# An antibody Fv against a NEDD8 family protein

The target was a NEDD8 family protein from Opisthokonta, a relative of ubiquitin. The binder was a 228-residue antibody Fv with a heavy chain (HC) and a light chain (LC), each numbered sequentially rather than by an antibody scheme. All structures were predictions, and every effect on binding was inferred from their computed scores, not measured.

Target sequence: MQIKVKTLTGRDMPLDVEPQDKIIRIKEMMEEKEGISPAQQRLIFNGSQLNDDQTVQEAGIQAGASLHLVLTLRGGN

Starting design: VH: QVQLQESGPGLVKPSETLSLTCSVSGASDEVYFDIWIRQPAGKGLEWIGRFFSDGDTNYNPSLRSRVTMSVDTSKNQFSLKLTSVTAADTAVYYCARHVLPEDSDGVEDYWGQGTLVTVSS VL: DIQMTQSPATLSASVGDRVSITCRASQSVGNYLAWYQQKPGKAPKLLIYKGSSLASGVPSRFSGSGSGSEFTLTISSLQPDDFAIYYCQQSLNNPYTFGQGTKVEIK

Modelled complex:
Amino acid sequence: MQIKVKTLTGRDMPLDVEPQDKIIRIKEMMEEKEGISPAQQRLIFNGSQLNDDQTVQEAGIQAGASLHLVLTLRGGN
Amino acid sequence: QVQLQESGPGLVKPSETLSLTCSVSGASDEVYFDIWIRQPAGKGLEWIGRFFSDGDTNYNPSLRSRVTMSVDTSKNQFSLKLTSVTAADTAVYYCARHVLPEDSDGVEDYWGQGTLVTVSS
Amino acid sequence: DIQMTQSPATLSASVGDRVSITCRASQSVGNYLAWYQQKPGKAPKLLIYKGSSLASGVPSRFSGSGSGSEFTLTISSLQPDDFAIYYCQQSLNNPYTFGQGTKVEIK
Repeated sequence: MQIKVKTLTGRDMPLDVEPQDKIIRIKEMMEEKEGISPAQQRLIFNGSQLNDDQTVQEAGIQAGASLHLVLTLRGGN
Repeated sequence: QVQLQESGPGLVKPSETLSLTCSVSGASDEVYFDIWIRQPAGKGLEWIGRFFSDGDTNYNPSLRSRVTMSVDTSKNQFSLKLTSVTAADTAVYYCARHVLPEDSDGVEDYWGQGTLVTVSS
Repeated sequence: DIQMTQSPATLSASVGDRVSITCRASQSVGNYLAWYQQKPGKAPKLLIYKGSSLASGVPSRFSGSGSGSEFTLTISSLQPDDFAIYYCQQSLNNPYTFGQGTKVEIK
């Protein structure tokens, strides 16, 4: 099924995923496309951060879903 | 300690624009959602709209033609405009921020105290 | 729109009671269901998100269960601070609708 990952630059990156794929697999696909390591990625869907060990199905992600990619870097407090 | 406070006129004439601002203090650089919710007297809650920190917005379809949310990051404020108001828009308006901390899996929920807006001649 | 129906509308209970509130969605919302507590004159407070996860700072006597179209909020031992109105909200489909509320009051 196809989903979209919105990057910090506002681009929508289409990805093909399966219901049993884990969220870490999505981060690996984004690394291939954007060069950002999975350890630096946070994926946000429907108001919640996704955990790497969840499956696409467990997260409730369906075809046409839009995810937000955010980096883990924290600025000063 | 993240704190939110609504401000704006408590009385708005019919057909005019309701305009509210939420001021955020104590905010960090965490990822968050900014939200407006309203509650008519003695009634339930109605979700109005949500702004994600990357600029993405979602509005309640029943209000979409009349509602705009905006953000002023330099003042750490976000705002609601609702045009062409009627008596049905009289309610307590709440601003809220849901923060997704980088160092935990939890959700931090912050609300303003609410402000009553009355639509009356 | 997804209709959210809570039951009961009012629940009378004593301190120490175990109480449960049910929220039913008109169609499946997966686990995208939150529970809020609201006291008179105050803003709502998030208790549960994603059906069963406790929000930061929420006491462990609160628990959420269910998925799809039926959800339950349980308070294992009711405390004086828990007399309030409780709302469920789905966050799967816009508009993110609330239930009509359940008032928990002193018996």

In the starting model, the HC lay across the target's sheet. HC Val31 rested on Val70, HC Phe33 on Ile44 and Gly47, and HC Phe52 on Ile44, His68 and Val70. HC Asp54 hydrogen-bonded to His68, while HC Asp56 formed a salt bridge with Lys6.

CDR-H3 reached toward the target's tail. The backbones of HC Leu100 and Pro101 hydrogen-bonded to Arg42, HC Glu102 lay against Arg42 and Thr72, and HC Asp103 paired with Arg74. LC Tyr32 and Lys50 met the target's loops, bonding to the backbones of Ala59 and Gln49, respectively. Each variant was compared with the parent sequence, the best design up to that point.

## Variant 1

With HC R50K, LC Y32D and LC Y49M, predicted binding was essentially unchanged, so the parent stayed.

In CDR-L1, Tyr32 had covered the target's Phe45, Asn46 and Ala59, whereas the short aspartate offered just a hydrogen bond to Asn46. LC Lys50 lost its bond to Gln49, but the backbone of HC Ser104 gained one. New polar contacts may have offset the missing ring. HC position 50 and LC framework position 49 had little or no contact in either form.

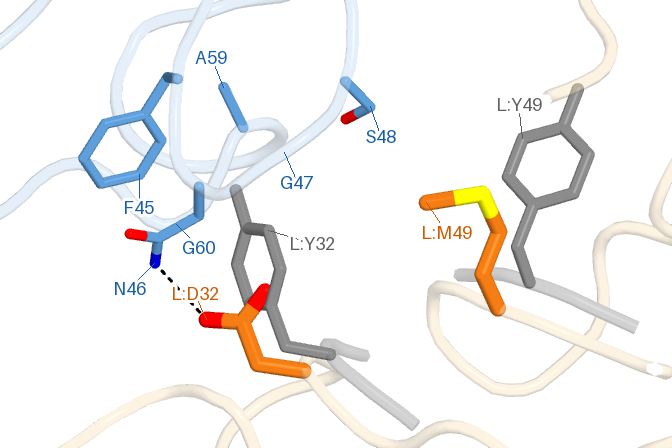
LC Y32D and Y49M are shown with target Phe45, Asn46 and Ala59, with old side chains in gray, new ones in orange and target residues in blue. Each close-up shows one of several predicted models, with close polar atoms joined by dashes; the text counts only contacts that most of the models share.

## Variant 2

HC E30I and HC L100F made predicted binding weaker and were dropped.

HC Glu30 in CDR-H1 had only grazed the target's Arg42, while HC Leu100 both bonded to Arg42 and sat against Ile44. The variant could not be placed reliably on the target, leaving its contacts unknown. A rigid ring may have fitted poorly in the leucine's place, although the loss of a negative charge near Arg42 could also have mattered.

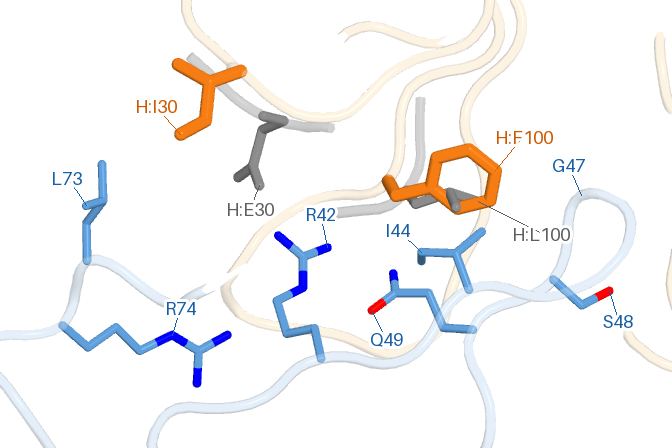
HC L100F and E30I are shown with target Arg42, Ile44 and Gln49.

## Variant 3

Combining HC V31E, HC L100F and LC Y49V sent computed binding far down, and the parent was retained.

Again, the model gave no trustworthy arrangement of the complex. HC Val31 had contacted the target's Val70, and LC Tyr49 had no stable contact to lose. The mutation shared with variant 2 was L100F, which cast suspicion on the phenylalanine, though it was never tested alone.

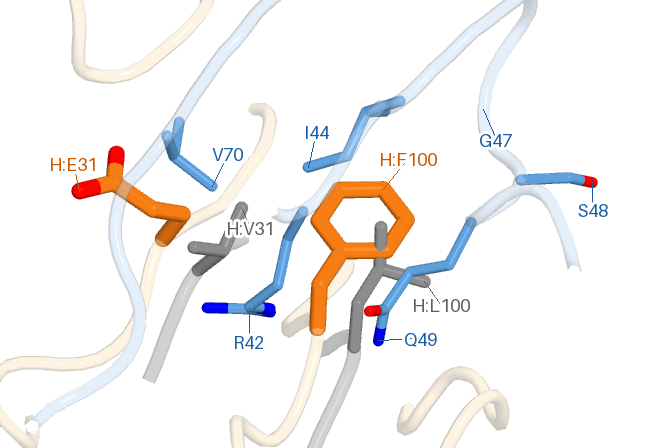
HC L100F and V31E are shown with target Arg42, Ile44 and Val70.

## Variant 4

The pair HC S53F and LC G30Y was predicted to stabilize the complex and entered the parent sequence.

Neither original residue had made a lasting contact with the target. Now HC Phe53 in CDR-H2 lay on Val70, and LC Tyr30 in CDR-L1 lay on Gly60, although HC Asp54 lost its packing against His68. Exposed valines and glycines offer surfaces that a ring can cover, so either addition could have helped by burying more of the target.

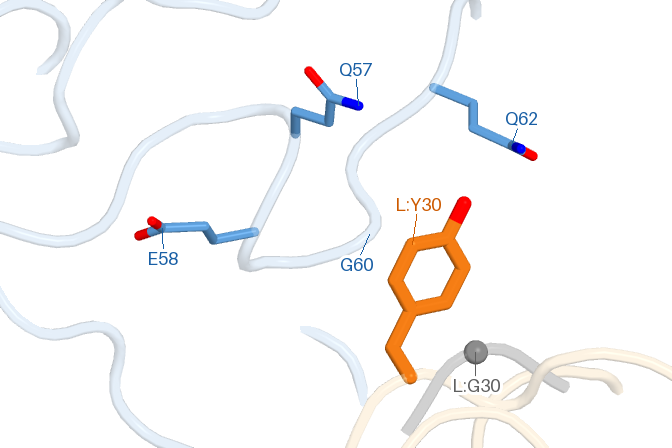
LC G30Y is shown with target Gln57, Glu58, Gly60 and Gln62.

## Variant 5

The variant carrying HC F33L, D56S and E102L was inferior by the score and went no further.

HC Leu33 scarcely reached the target's Gly47 and missed Ile44, while HC Ser56 gave up the aspartate's hydrogen bond to His68. HC Glu102 had lain along Arg42, Thr72 and Leu73, bonding to the backbones of Leu73 and Arg74. Leucine kept only a backbone bond to Arg42, and HC Ser104 added another. Removing a carboxylate from this basic region was a plausible cost, but three positions had changed together.

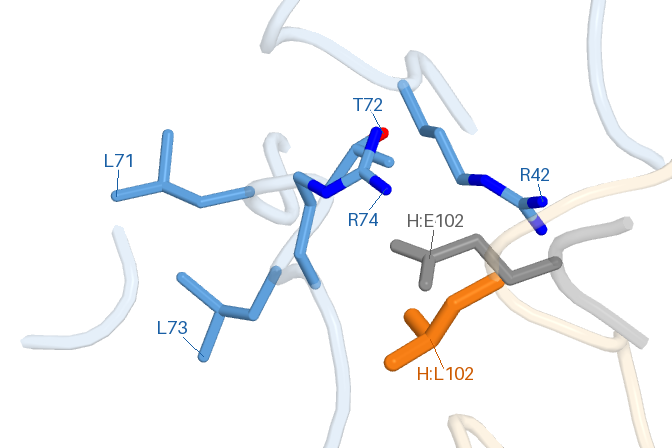
HC E102L is shown with target Arg42, Thr72, Leu73 and Arg74.

## Variant 6

HC V31E, LC N31D and LC Y96W left computed binding about level, and none was kept.

HC Glu31 preserved the contact with the target's Val70 and added a salt bridge to Arg42. LC Asp31 stayed clear of the target, and LC Trp96 just brushed Asn46. A few contacts appeared elsewhere, but HC Phe33 slipped off Ile44. An exposed salt bridge often yields little, because both charges must shed water. The tolerance of V31E here also pointed toward L100F as the trouble in variant 3.

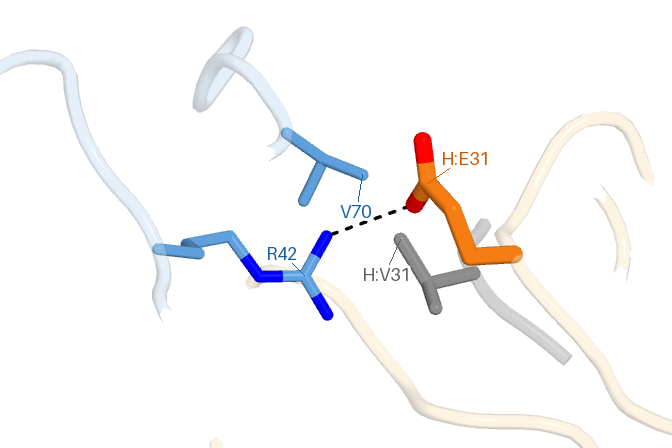
HC V31E is shown with target Arg42 and Val70.

## Variant 7

Predicted binding was reduced by HC F52L, LC Y32A and LC L92T, so the parent stood.

HC Leu52 still touched the target's His68 but no longer Ile44. LC Ala32 lost the tyrosine's packing and its bond to Ala59, and LC Thr92 in CDR-L3 lost a backbone bond to Asn46. HC Glu102 also let go of Arg74. Unlike the aspartate in variant 1, alanine had no polar side chain to offer Asn46, so the weaker LC hold on that loop may have contributed.

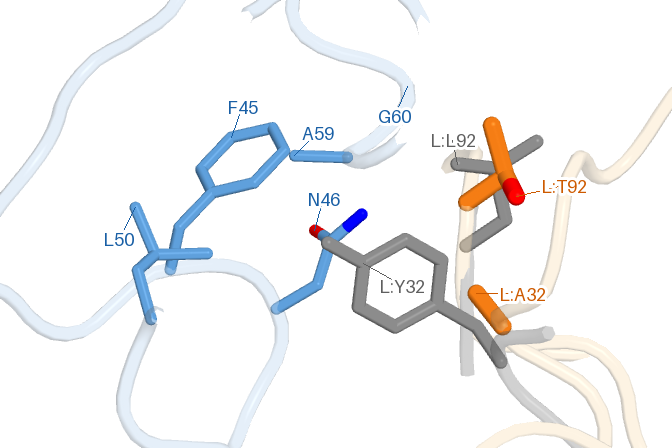
LC Y32A and L92T are shown with target Phe45, Asn46 and Ala59.

## Variant 8

HC E102D with LC S91G made no appreciable difference to predicted binding, and the parent remained.

The shorter HC Asp102 formed a salt bridge with the target's Arg42 and a hydrogen bond with Thr72, while keeping the bonds to the tail's backbone. LC position 91 was at the fringe of Asn46 before and after. Either acid appeared to suit HC position 102, and the extra bonds brought no evident gain.

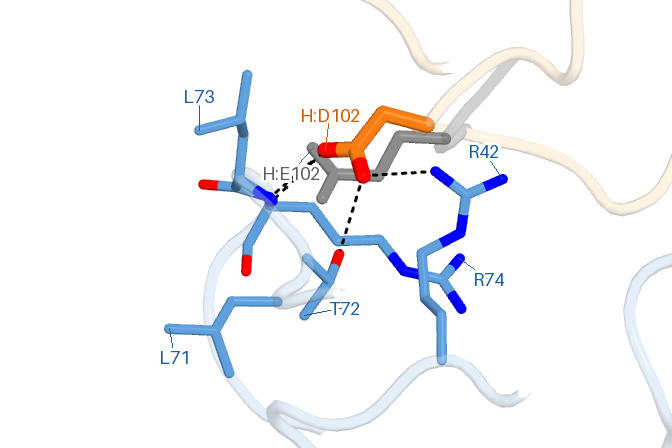
HC E102D is shown with target Arg42, Thr72, Leu73 and Arg74.

## Variant 9

Computed binding went up with HC D54H, HC E102D and LC L92N, and this variant became the parent sequence.

HC Asp102 again paired with the target's Arg42, though without the bonds to the tail's backbone. LC Asn92 hydrogen-bonded to Asn46, which leucine had reached through its backbone. HC His54 gave up the bond to His68 for a glancing contact with Leu8, and HC Leu100 left Ile44. With so much lost, the contacts did not clearly explain the gain.

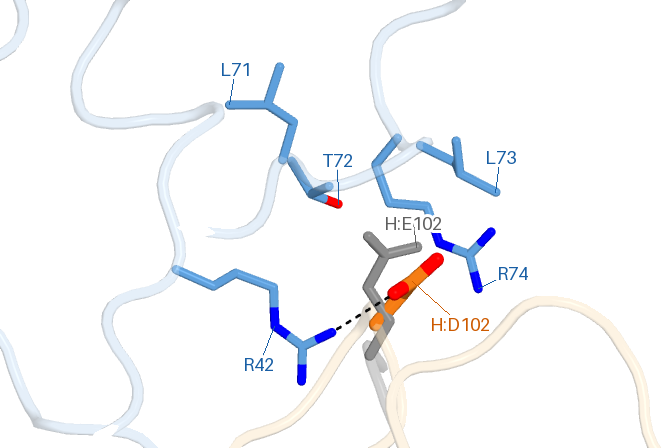
HC E102D is shown with target Arg42, Thr72 and Arg74.

## Variant 10

HC F52S and HC P101L made predicted binding stronger, and both were carried forward.

Serine abandoned the contacts that HC Phe52 had made with the target's Ile44 and His68, but other residues filled in. HC Phe53 and Leu100 now met Ile44, and HC His54 met His68. HC Leu101 kept the proline's backbone bond to Arg42, while HC Phe33 lost Ile44 and HC Asp56 lost its salt bridge to Lys6. Removing a bulky ring or a rigid proline may have let the loops settle better against the sheet.

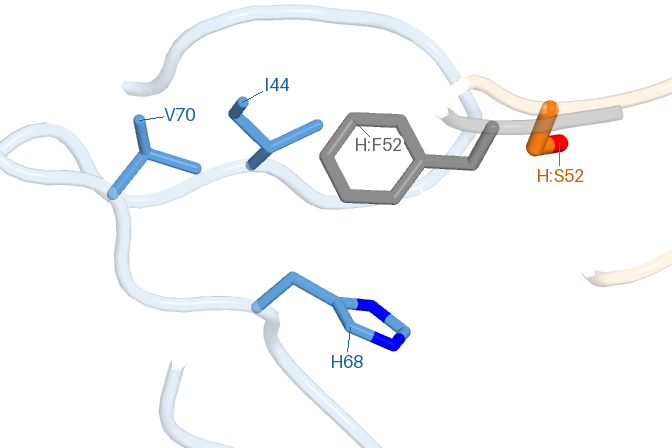
HC F52S is shown with target Ile44, His68 and Val70.

## Variant 11

Together, HC F53Y, HC H54S, LC K50T and LC N92T were predicted to destabilize the complex, and they were discarded.

HC Tyr53 held the target's Val70 but not Ile44, perhaps because a hydroxyl suited that nonpolar patch poorly. HC Ser54 hardly reached His68. The two LC threonines lost the hydrogen bonds to Gln49 and Asn46. All four positions gave something up, so none could be singled out.

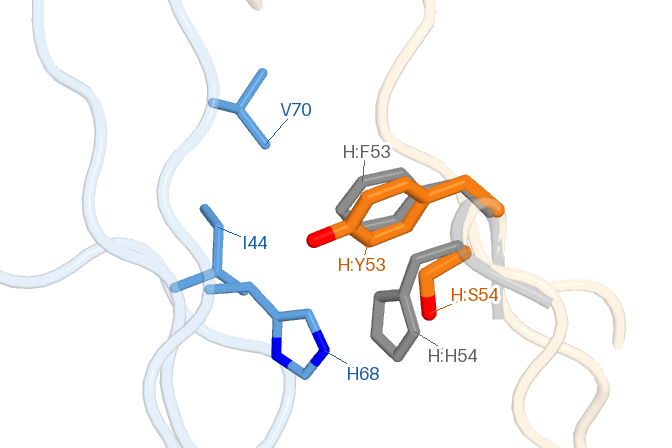
HC F53Y and H54S are shown with target Ile44, His68 and Val70.

## Variant 12

With HC F53G, HC D102E, LC Y30G and LC N92L, the design was far inferior by the score, and the parent was kept.

The glycines removed both rings gained in variant 4, and with them those positions' contacts with the target's Ile44, Val70 and Gly60. New contacts from HC His54 and Asp56 did not make up the difference. HC Glu102 retained the Arg42 salt bridge but lost a bond to Thr72, and LC Leu92 still reached Asn46 through its backbone. The missing rings were therefore the likeliest cause.

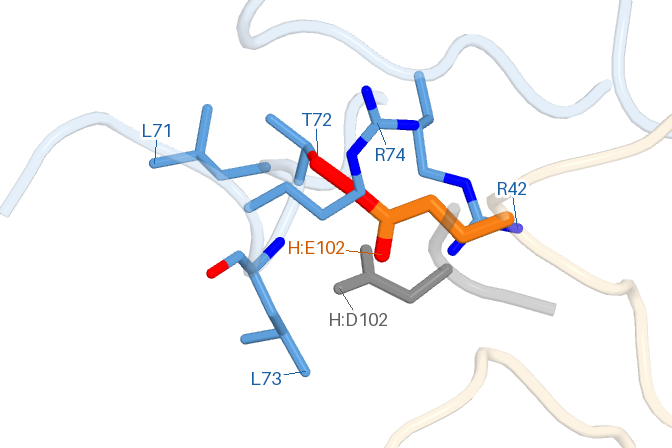
HC D102E is shown with target Arg42, Thr72 and Leu73.

## Variant 13

HC L101E and LC N31S greatly reduced predicted binding and were not adopted.

HC Glu101 kept the backbone bond to the target's Arg42 but formed no salt bridge. LC Ser31 lost only a faint contact with Gln54, and HC Phe53 came away from Ile44. A third consecutive acid beside HC Asp102 and Asp103 may have disturbed CDR-H3, though the contacts hardly accounted for so large a fall.

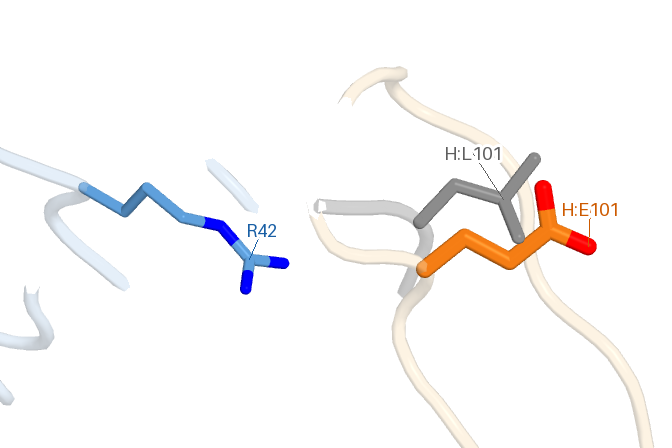
HC L101E is shown with target Arg42.

## Variant 14

Predicted binding improved with HC H54D, HC D56S, LC N92L and LC P95Q, giving a new parent sequence.

The restored HC Asp54 hydrogen-bonded to the target's His68 and lay against it. HC Asp56 had become marginal, so serine sacrificed little. LC Leu92 lost the bond to Asn46, but the backbone of LC Asn93 supplied one, and LC position 95 remained out of contact. HC Val31 also gained Ile44, and HC Phe53 gained His68. Fuller coverage of the sheet may explain the result, since aspartate at position 54 had also been present in poorer designs.

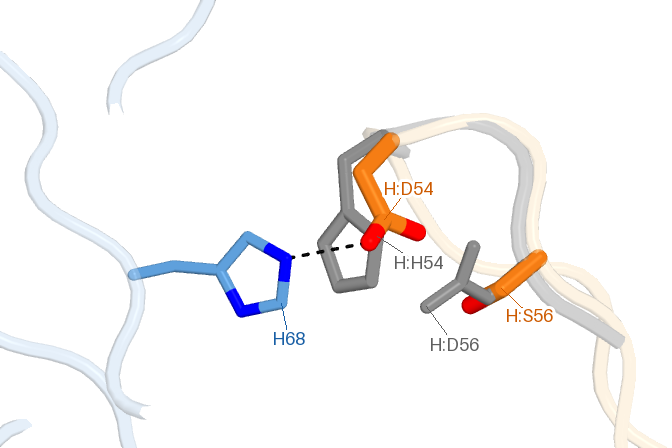
HC H54D and D56S are shown with target His68.

## Variant 15

Computed binding went down with HC F33Q and LC N93L, leaving the parent in place.

HC Phe33 had lain on the target's Gly47, which the flexible, polar glutamine only skimmed. LC Leu93 preserved the backbone bond to Asn46. Elsewhere, HC Phe53 lost His68 and HC Asp102 lost its bond to Arg74. As in variant 5, the result was consistent with a preference for a flat ring over Gly47, though neither variant isolated it.

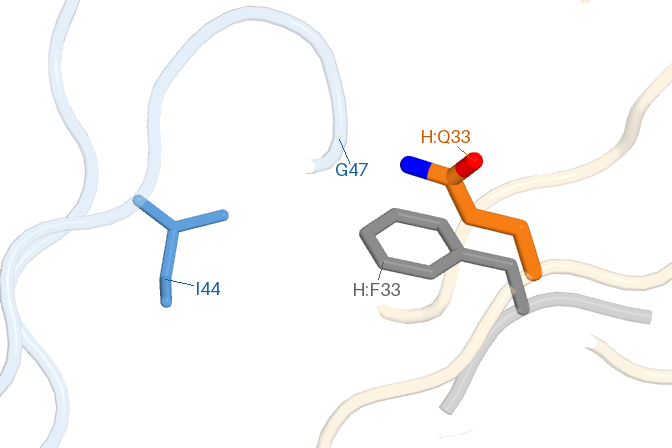
HC F33Q is shown with target Ile44 and Gly47.

## The final design and what the target favors

Variant 14 was the best overall, with a confidently modelled interface and far stronger predicted binding than the start. It carried HC F52S, S53F, D56S, P101L and E102D, plus LC G30Y and P95Q.

Final design: VH: QVQLQESGPGLVKPSETLSLTCSVSGASDEVYFDIWIRQPAGKGLEWIGRFSFDGSTNYNPSLRSRVTMSVDTSKNQFSLKLTSVTAADTAVYYCARHVLLDDSDGVEDYWGQGTLVTVSS VL: DIQMTQSPATLSASVGDRVSITCRASQSVYNYLAWYQQKPGKAPKLLIYKGSSLASGVPSRFSGSGSGSEFTLTISSLQPDDFAIYYCQQSLNNQYTFGQGTKVEIK

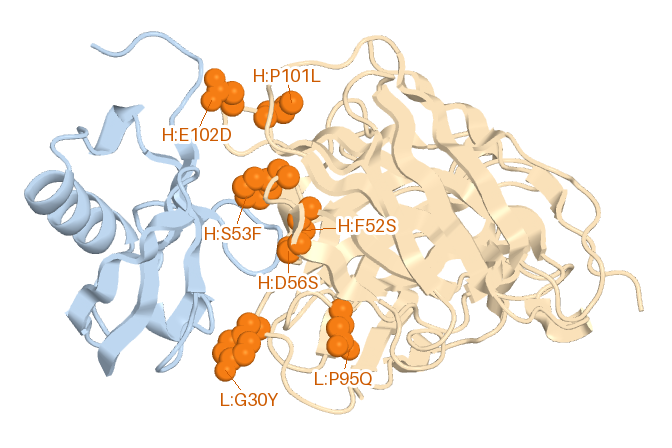
The whole final complex is shown with the target in pale blue, the binder in pale orange and side chains that differ from the start as orange spheres.

The predictions favored nonpolar cover for the target's Leu8, Ile44, His68 and Val70. HC Phe53 touched all four, supported by HC Val31 and Leu100, with a small residue at HC 52 and HC Asp54 bonding to His68. HC Phe33 covered Gly47.

At the target's Arg42 and tail, they favored backbone hydrogen bonds from HC 100 and 101 and an acid at HC 102. Along the target's loops, LC Tyr30 met Gly60 and Gln62, LC Tyr32 met Asn46, Ser48 and Ala59, and LC Lys50 bonded to Gln49. The bond to Asn46 could come from more than one LC position.

Although mutations were always tested in groups, the predictions argued against phenylalanine at HC 100, glutamate at HC 101, leucine at HC 102 and threonine at LC 92. They also discouraged replacing HC Phe33, or stripping away HC Phe53 and LC Tyr30. Overall, they favored keeping the sheet's hydrophobic patch covered over simply adding salt bridges.